The target is a Lin0512 family protein from Bacillota. The site of interest spans several helices and the loops beside them, where nonpolar side chains and backbone groups lie among charged residues.

Target sequence: MGVKFIKRYIIEFGLGMDFHGQDVNKAAHKAVLDAISKSCLCGLKEILGIKDMNKDIVVNVILSTTQPEKIDKEKIKTYLPVGEVKVQSVSGGLNVPGIFIPEFGDSDNSIEVAIACIEVYIK

Starting design, a 67-residue minibinder: SRYAELFKKLSPEQAVQLLNDILAQYGGDNPYGFFFKGMSPEQAEEAKRRLANTFRKDPEVFDDYFN

In silico complex, binder last:
């Protein structure tokens, strides 16, 4: 019926790179884990009164990648161990030249760079 | 990695124990330690249980960050 206002408690960013193999999912995965490593969910019980993390928290993941259509969003959701996890991917990221090494699975010399933004909302 | 292969064979309860042992070895440098820092012990244990289950189902998640 009505729309409830959801307050953003945390916003954090991560950077991920895949040096060989040109795998946008690998770069995105690393970006998400980088953002997680910088995120502190402080005071959930003592300050915010959160009783059920998986019902009371929404985690929104925004991935900026060179090929957003190739992102396995369901797998990305599994990296976040709390809340209702939502994933969206957008065009962005970066390709830069690296060293072409076919033995490492390269199809070209590009390095994939992805950016993750993790937002934590309290219902 | 050897931990990734081990996670695949563990029960949920065993996987949480393994995760706790691994995080203890890393101390303050573990990739999820800051994430859990502000949680109550009960909330942290719930989140760890969910994470350990992710490692059971998809061990490459573990290898990419802890390797």
């Amino acid at each position: 019926m009505g729309v409830k206002f959801i307050k953003r408690y945390i916003i954090e960013f991560g950077l991920g790179m895949d040096f060989h193999g040109q795998d946008v999912n690998k770069a995105a995965h690393k970006a998400v884990l980088d953002a997680i490593s910088k995120s502190c969910l402080c005071g959930l019980k003592e300050i915010l009164g959160i009783k059920d993390m998986n019902k009371d928290i929404v985690v929104n993941v925004i991935l900026s990648t060179t090929q957003p259509e190739k992102i396995d969003k369901e797998k990305i959701k599994t990296y976040l161990p709390v809340g209702e996890v939502k994933v969206q991917s957008v065009s962005g990221g970066l390709n830069v030249p690296g060293i072409f090494i076919p033995e490492f699975g390269d199809s070209d010399n590009s390095i994939e760079v992805a950016i993750a933004c993790i937002e934590v909302y309290i219902k | 990695s050897r931990y990734a292969e081990l996670f695949k064979k563990l029960s949920p309860e065993q996987a949480v124990q393994l995760l706790n042992d691994i995080l203890a070895q890393y101390g303050g440098d573990n990739p999820y330690g800051f994430f859990f820092k502000g949680m109550s012990p009960e909330q942290a244990e719930e989140a760890k249980r969910r994470l350990a289950n992710t490692f059971r189902k998809d061990p490459e998640v573990f290898d990419d960050y802890f390797n």

All the structures here, like every gain, loss and tie in binding, are computational estimates rather than measurements. Each variant is made from the best design so far, called the template, and is compared with it.

The binder bearing V61→I is predicted to stick to the target about as well as the template. In the binder's fifth helix, V61 rests against the target's Y79. Isoleucine, one carbon larger, keeps that contact and also reaches the target's K75. There seems to be room for the extra bulk but little reward, and the template stays.

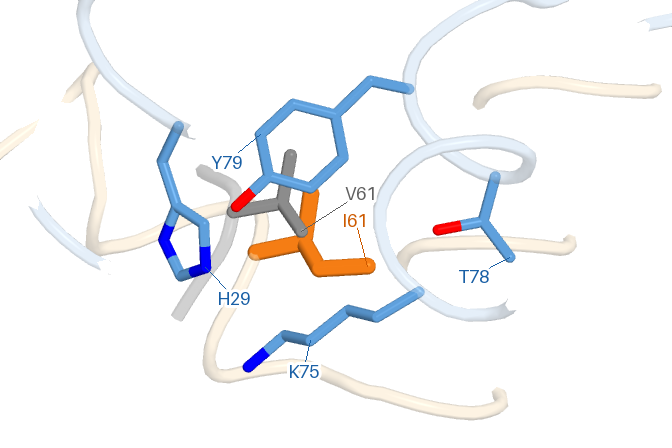
V61→I near the target's H29, K75, T78 and Y79, with the old side chain gray, the new one orange and target residues blue. In every panel, a dashed line is a polar contact in that particular model; a bond that most other predictions lack is treated as absent in the text.

Carrying F34→W and A47→M, the binder is expected to attach less firmly. F34, in its third helix, lies against the target's K38, S39 and C40, while A47, in the fourth, grazes the target's M53, P81 and V82. Both swaps add bulk, so crowding is plausible, but the variant has no reliable pose and neither swap can be singled out.

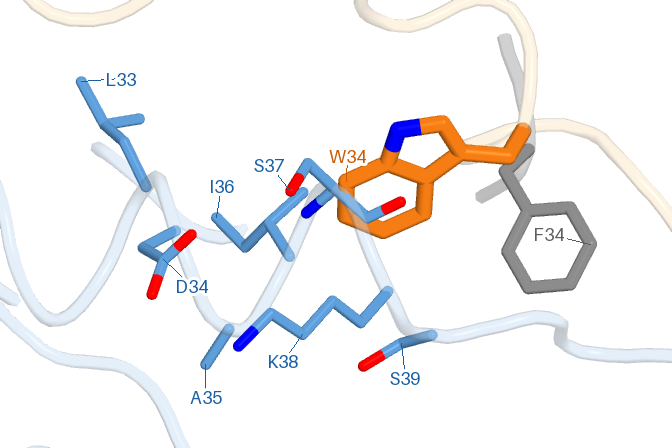
F34→W laid onto the template's pose, beside target residues L33 through S39.

Relative to the template, R50→I is predicted to bind worse. From the binder's fourth helix, R50 hydrogen-bonds to the target's N54 and to the backbone of L80 and G83, while lying across P81 and V82. Isoleucine offers a nonpolar surface, but its side chain cannot donate hydrogen bonds. The model finds no convincing placement for this variant.

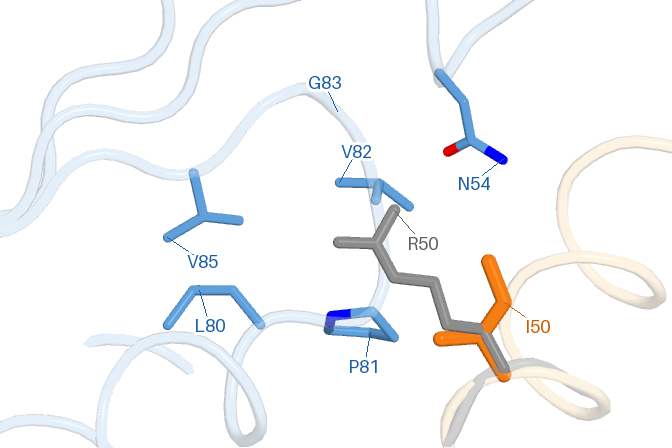
R50→I laid onto the template's pose, among the target's N54, L80, P81, V82 and G83.

The binder bearing R50→A also holds the target less well in the prediction, again with an uncertain pose. Alanine gives up both the arginine's polar tip and most of its packing surface. Since a small nonpolar residue and a larger one both fall short, the likely need is for arginine's reach and hydrogen bonding.

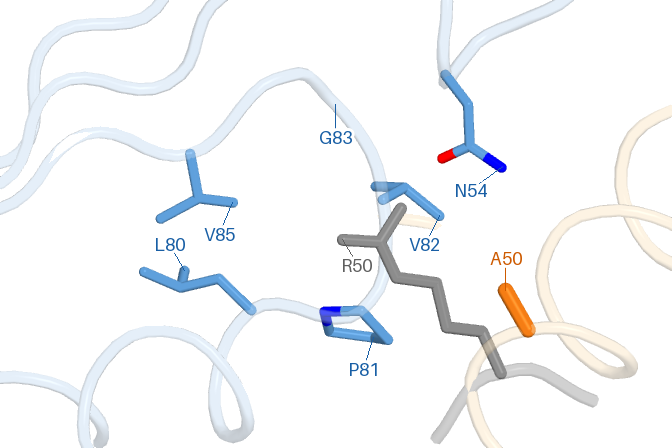
R50→A with the target's N54, L80, P81, V82, G83 and V85.

With L51→Y, the binder is expected to attach more weakly. L51, in its fourth helix, only brushes the target's Y79 and P81. A large ring may not fit where leucine does, or may disturb the binder's own packing, but there is no dependable pose to tell these apart.

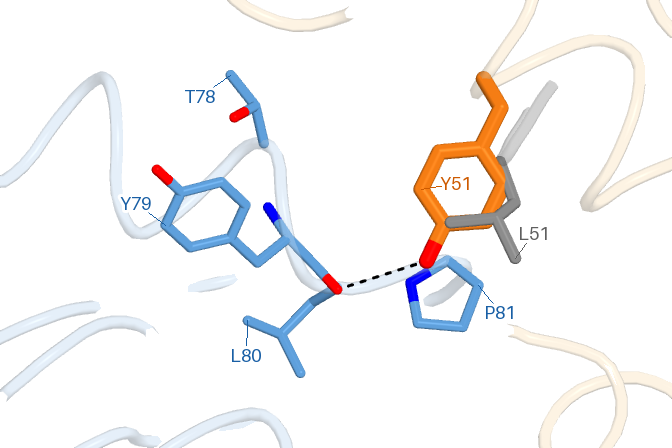
L51→Y beside the target's T78, Y79, L80 and P81.

Relative to the template, E46→H with R50→L is predicted to bind worse. The binder's E46, one helical turn from R50, touches the target's M53 and hydrogen-bonds to N54, though it sits near the like charge of D52. Histidine should ease that repulsion, but leucine removes the arginine's hydrogen-bonding group. With the pose unresolved, the result fits the earlier losses at binder position 50 and says little about histidine.

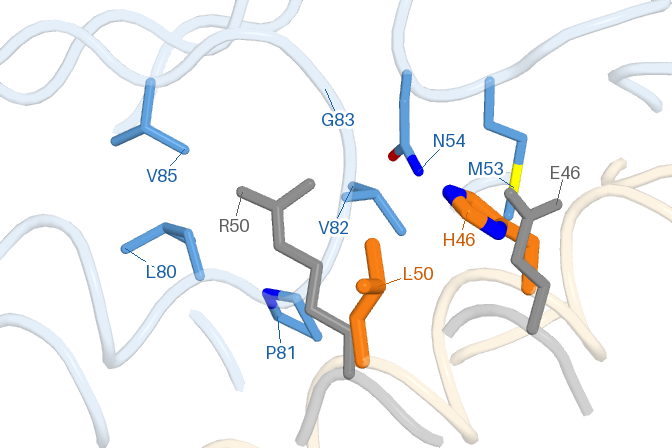
R50→L and E46→H laid onto the template's pose, near the target's M53, N54 and L80 through G83.

The binder bearing F34→Y and D58→S is modelled as sticking about equally well. Tyrosine covers the target's K38, S39 and C40 just as phenylalanine does. The binder's loop residue D58 only skims the target's K75, and serine makes no lasting contact. Elsewhere, the binder's Y65 gains a hydrogen bond to the backbone of the target's Y79, while binder residues F35, R50 and T54 each lose one to the target's backbone. The changes may offset one another, and neither swap is kept.

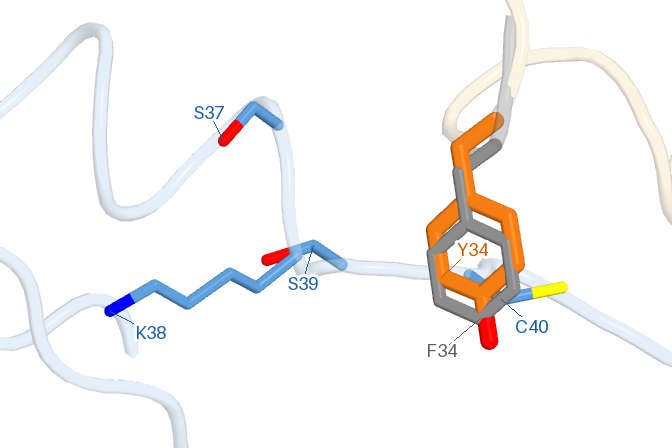
F34→Y against the target's S37, K38, S39 and C40.

Carrying F35→Q and Y65→F, the binder is expected to attach with roughly equal firmness. F35, in its third helix, nestles among the target's I36, S39, L41, P81 and V82, whereas polar glutamine only grazes I36, L41 and C42. In the binder's fifth helix, F65 keeps the tyrosine's contact with the target's L33 and adds Y79. A tie is surprising after so much lost packing. One swap might compensate for the other, but neither is tested alone, and the template is unchanged.

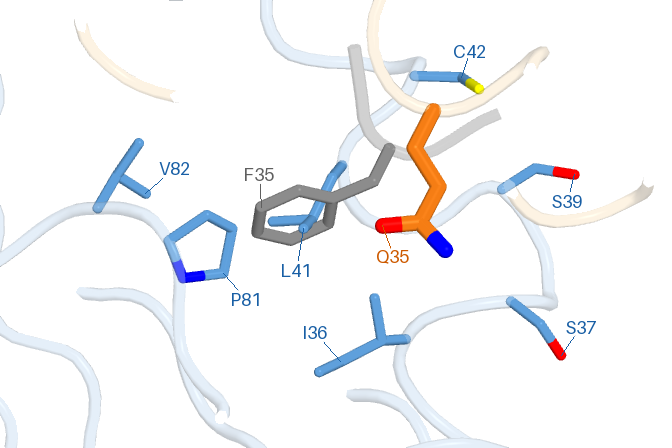
F35→Q among the target's I36, S39, L41, C42, P81 and V82.

Relative to the template, Y32→L is predicted to bind far better. The binder's loop residue Y32 leans on the target's I36 and P81 and hydrogen-bonds to the backbone of Y79. Leucine merely brushes I36, and the binder's Y65 now bonds to that backbone instead. The binder's M39 also loses contact with the target's L41, and its T54 loses a hydrogen bond to T78 of the target. These contacts do not readily explain so large a gain. This variant becomes the template.

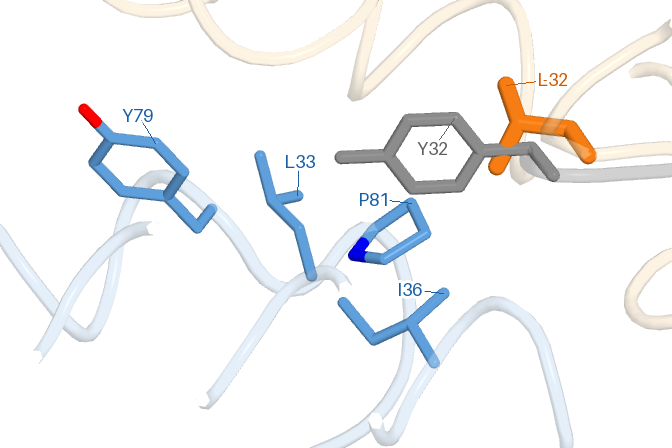
Y32→L near the target's L33, I36, Y79 and P81.

The binder bearing L32→Y and G33→A sticks far less well, by prediction, than the new template. Tyrosine recovers its contacts with the target's I36, P81 and Y79. Binder position 33, at the start of the third helix, has no persistent target contact as glycine or alanine. Undoing the previous swap could account for the drop, or alanine could restrict the backbone, and the pair leaves this open.

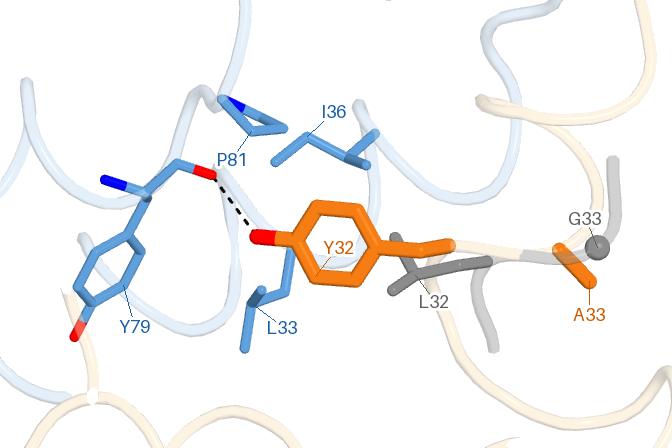
L32→Y and G33→A, with the target's L33, I36, Y79 and P81.

Carrying F34→Y and D58→E, the binder is expected to attach much less firmly. In this template, the binder's D58 forms a salt bridge with the target's K75, and its F34 still lies along the target's K38 to C40. Glutamate keeps the charge but is one carbon longer, which could misalign the bridge. No trustworthy pose emerges to check that idea.

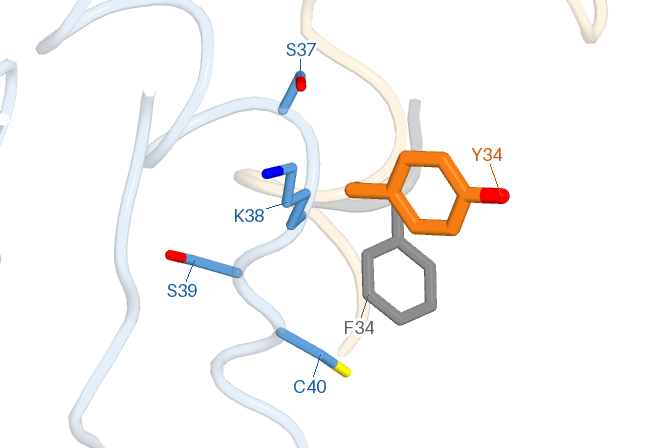
F34→Y beside target residues S37 through C40.

Relative to the template, F34→Y alone is predicted to bind worse. The ring still meets the target's K38, S39 and C40, so the contacts do not account for the loss, though the added hydroxyl gains no evident partner. The drop is smaller than in the preceding variant, suggesting that D58→E adds a cost of its own there.

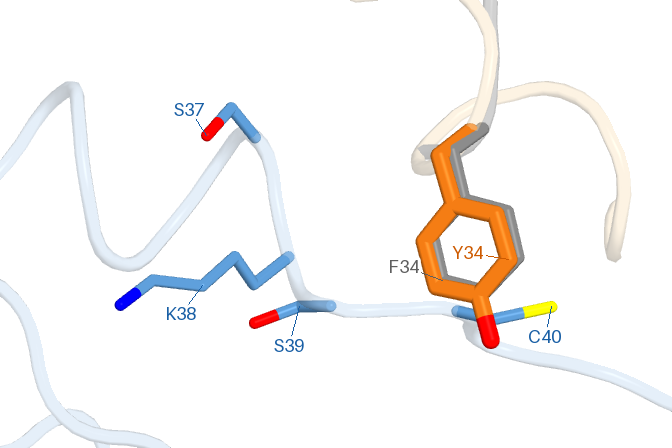
F34→Y with the target's S37, K38, S39 and C40.

The binder bearing F35→L and R50→F is modelled as sticking far worse, and its placement is unclear. Both original side chains press on the target's P81 and V82. Leucine supplies less surface than the ring it replaces, and phenylalanine cannot make the arginine's hydrogen bonds. The loss agrees with every other swap of the binder's R50, although the share due to F35→L is unknown.

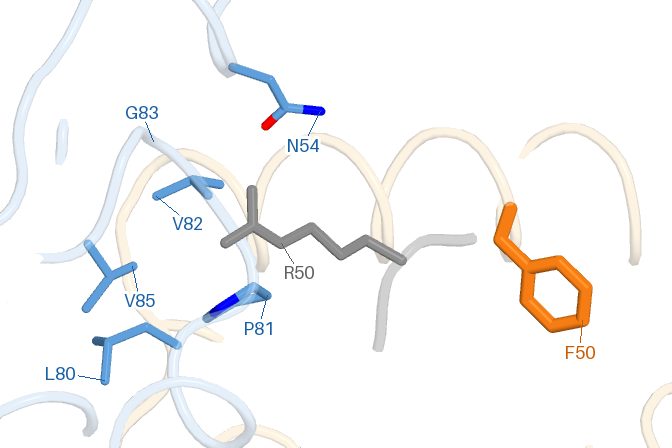
R50→F laid onto the template's pose, near the target's N54, L80, P81, V82 and G83.

Carrying Q14→E and L32→Y, the binder is expected to attach much more firmly, and this variant becomes the template. Position 14, in the binder's second helix, makes no sustained target contact before or after. The restored tyrosine now rests on the target's S37, rather than on I36 and P81. Because the sequence differs from the starting design only by Q14→E, that swap accounts for the predicted gain over the start. The new charge might act through long-range attraction or the binder's own fold, but direct contacts offer no explanation.

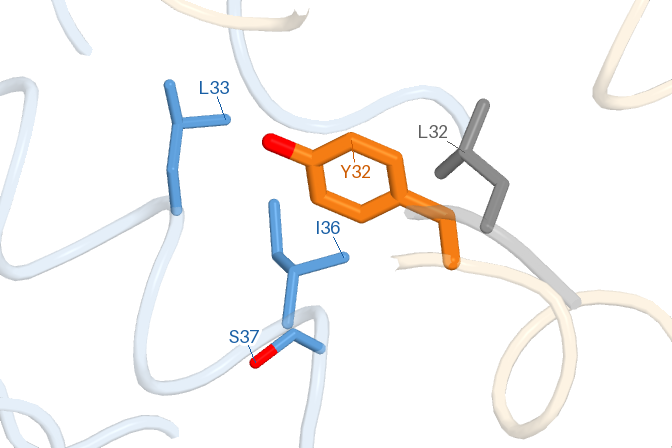
L32→Y beside the target's L33, I36 and S37.

Relative to this template, S40→P with E46→M is predicted to bind worse. The binder's loop residue S40 lightly touches the target's K45 and E46, and proline loses that touch. Methionine at binder position 46 removes the like charge near the target's D52, but also gives up the hydrogen bond to N54 and the packing on M53. Those contacts may be worth more than the repulsion costs, or proline may strain the loop.

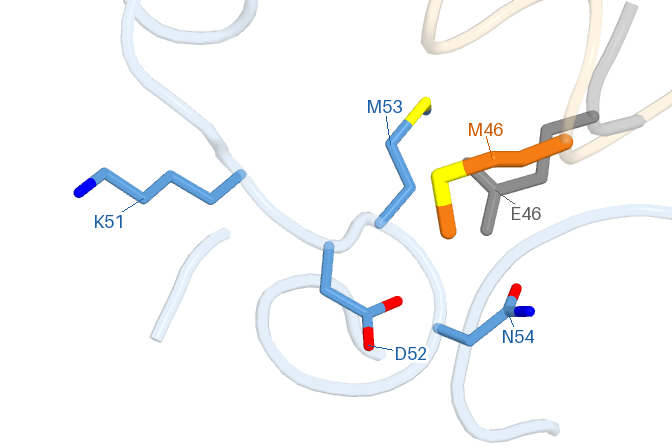
E46→M near the target's K51, D52, M53 and N54.

The binder bearing L51→T and E60→R is predicted to stick far less well, and no reliable pose is found. In its fifth helix, E60 forms a salt bridge with the target's K75, so arginine would turn attraction into repulsion. The binder's L51 scarcely meets the target's P81, but threonine is less suited to a helix and could unsettle the fold. Either swap, or both, may be responsible.

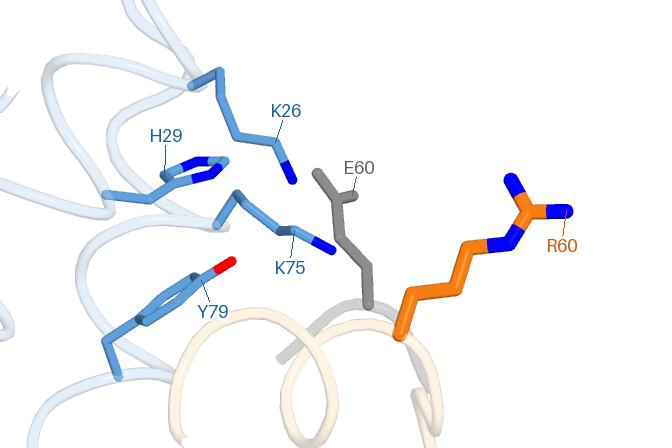
E60→R laid onto the template's pose, with the target's K26, H29, K75 and Y79.

The best design overall is the starting sequence with Q14→E, since position 32 has returned to tyrosine. It is predicted to bind far better than the start, with a confidently modelled interface.

Final sequence: SRYAELFKKLSPEEAVQLLNDILAQYGGDNPYGFFFKGMSPEQAEEAKRRLANTFRKDPEVFDDYFN

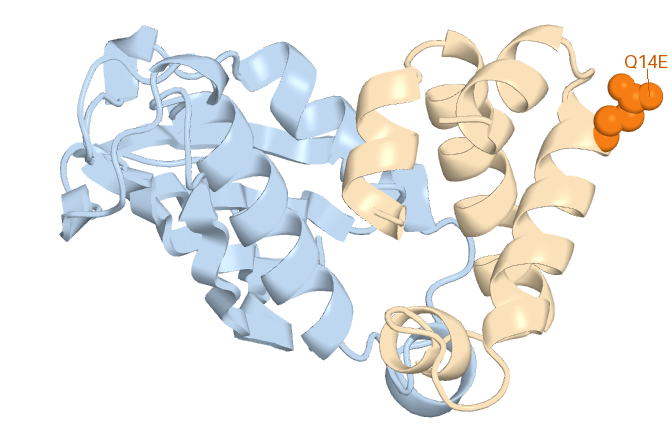
The final complex, with the target pale blue, the binder pale orange and the side chain that differs from the start as orange spheres.

The predictions most consistently favor arginine at binder position 50, hydrogen-bonding to the target's N54 and the backbone of L80 and G83. They also prefer phenylalanine at binder position 34, along the target's K38 to C40. The binder's F35 and M39 cover the nonpolar surface around the target's L41, though F35 is not shown to be essential, and its Q43 and E46 add polar contacts around the target's M53.

At the other end of the site, the favored design sets acidic side chains against lysines: binder D58 and E60 pair with the target's K75, and binder D64 with K26. The binder's V61 and Y65 pack on the target's Y79. Binder position 32 can be leucine or tyrosine depending on context, and glutamate is favored at position 14 despite making no steady contact.

The predictions argue against nonpolar replacements for the binder's R50, and against tyrosine at its position 51 or, as a lone swap, at 34. On the weaker evidence of paired swaps, they also discourage lengthening the binder's D58, reversing the charge of its E60 or making its E46 nonpolar.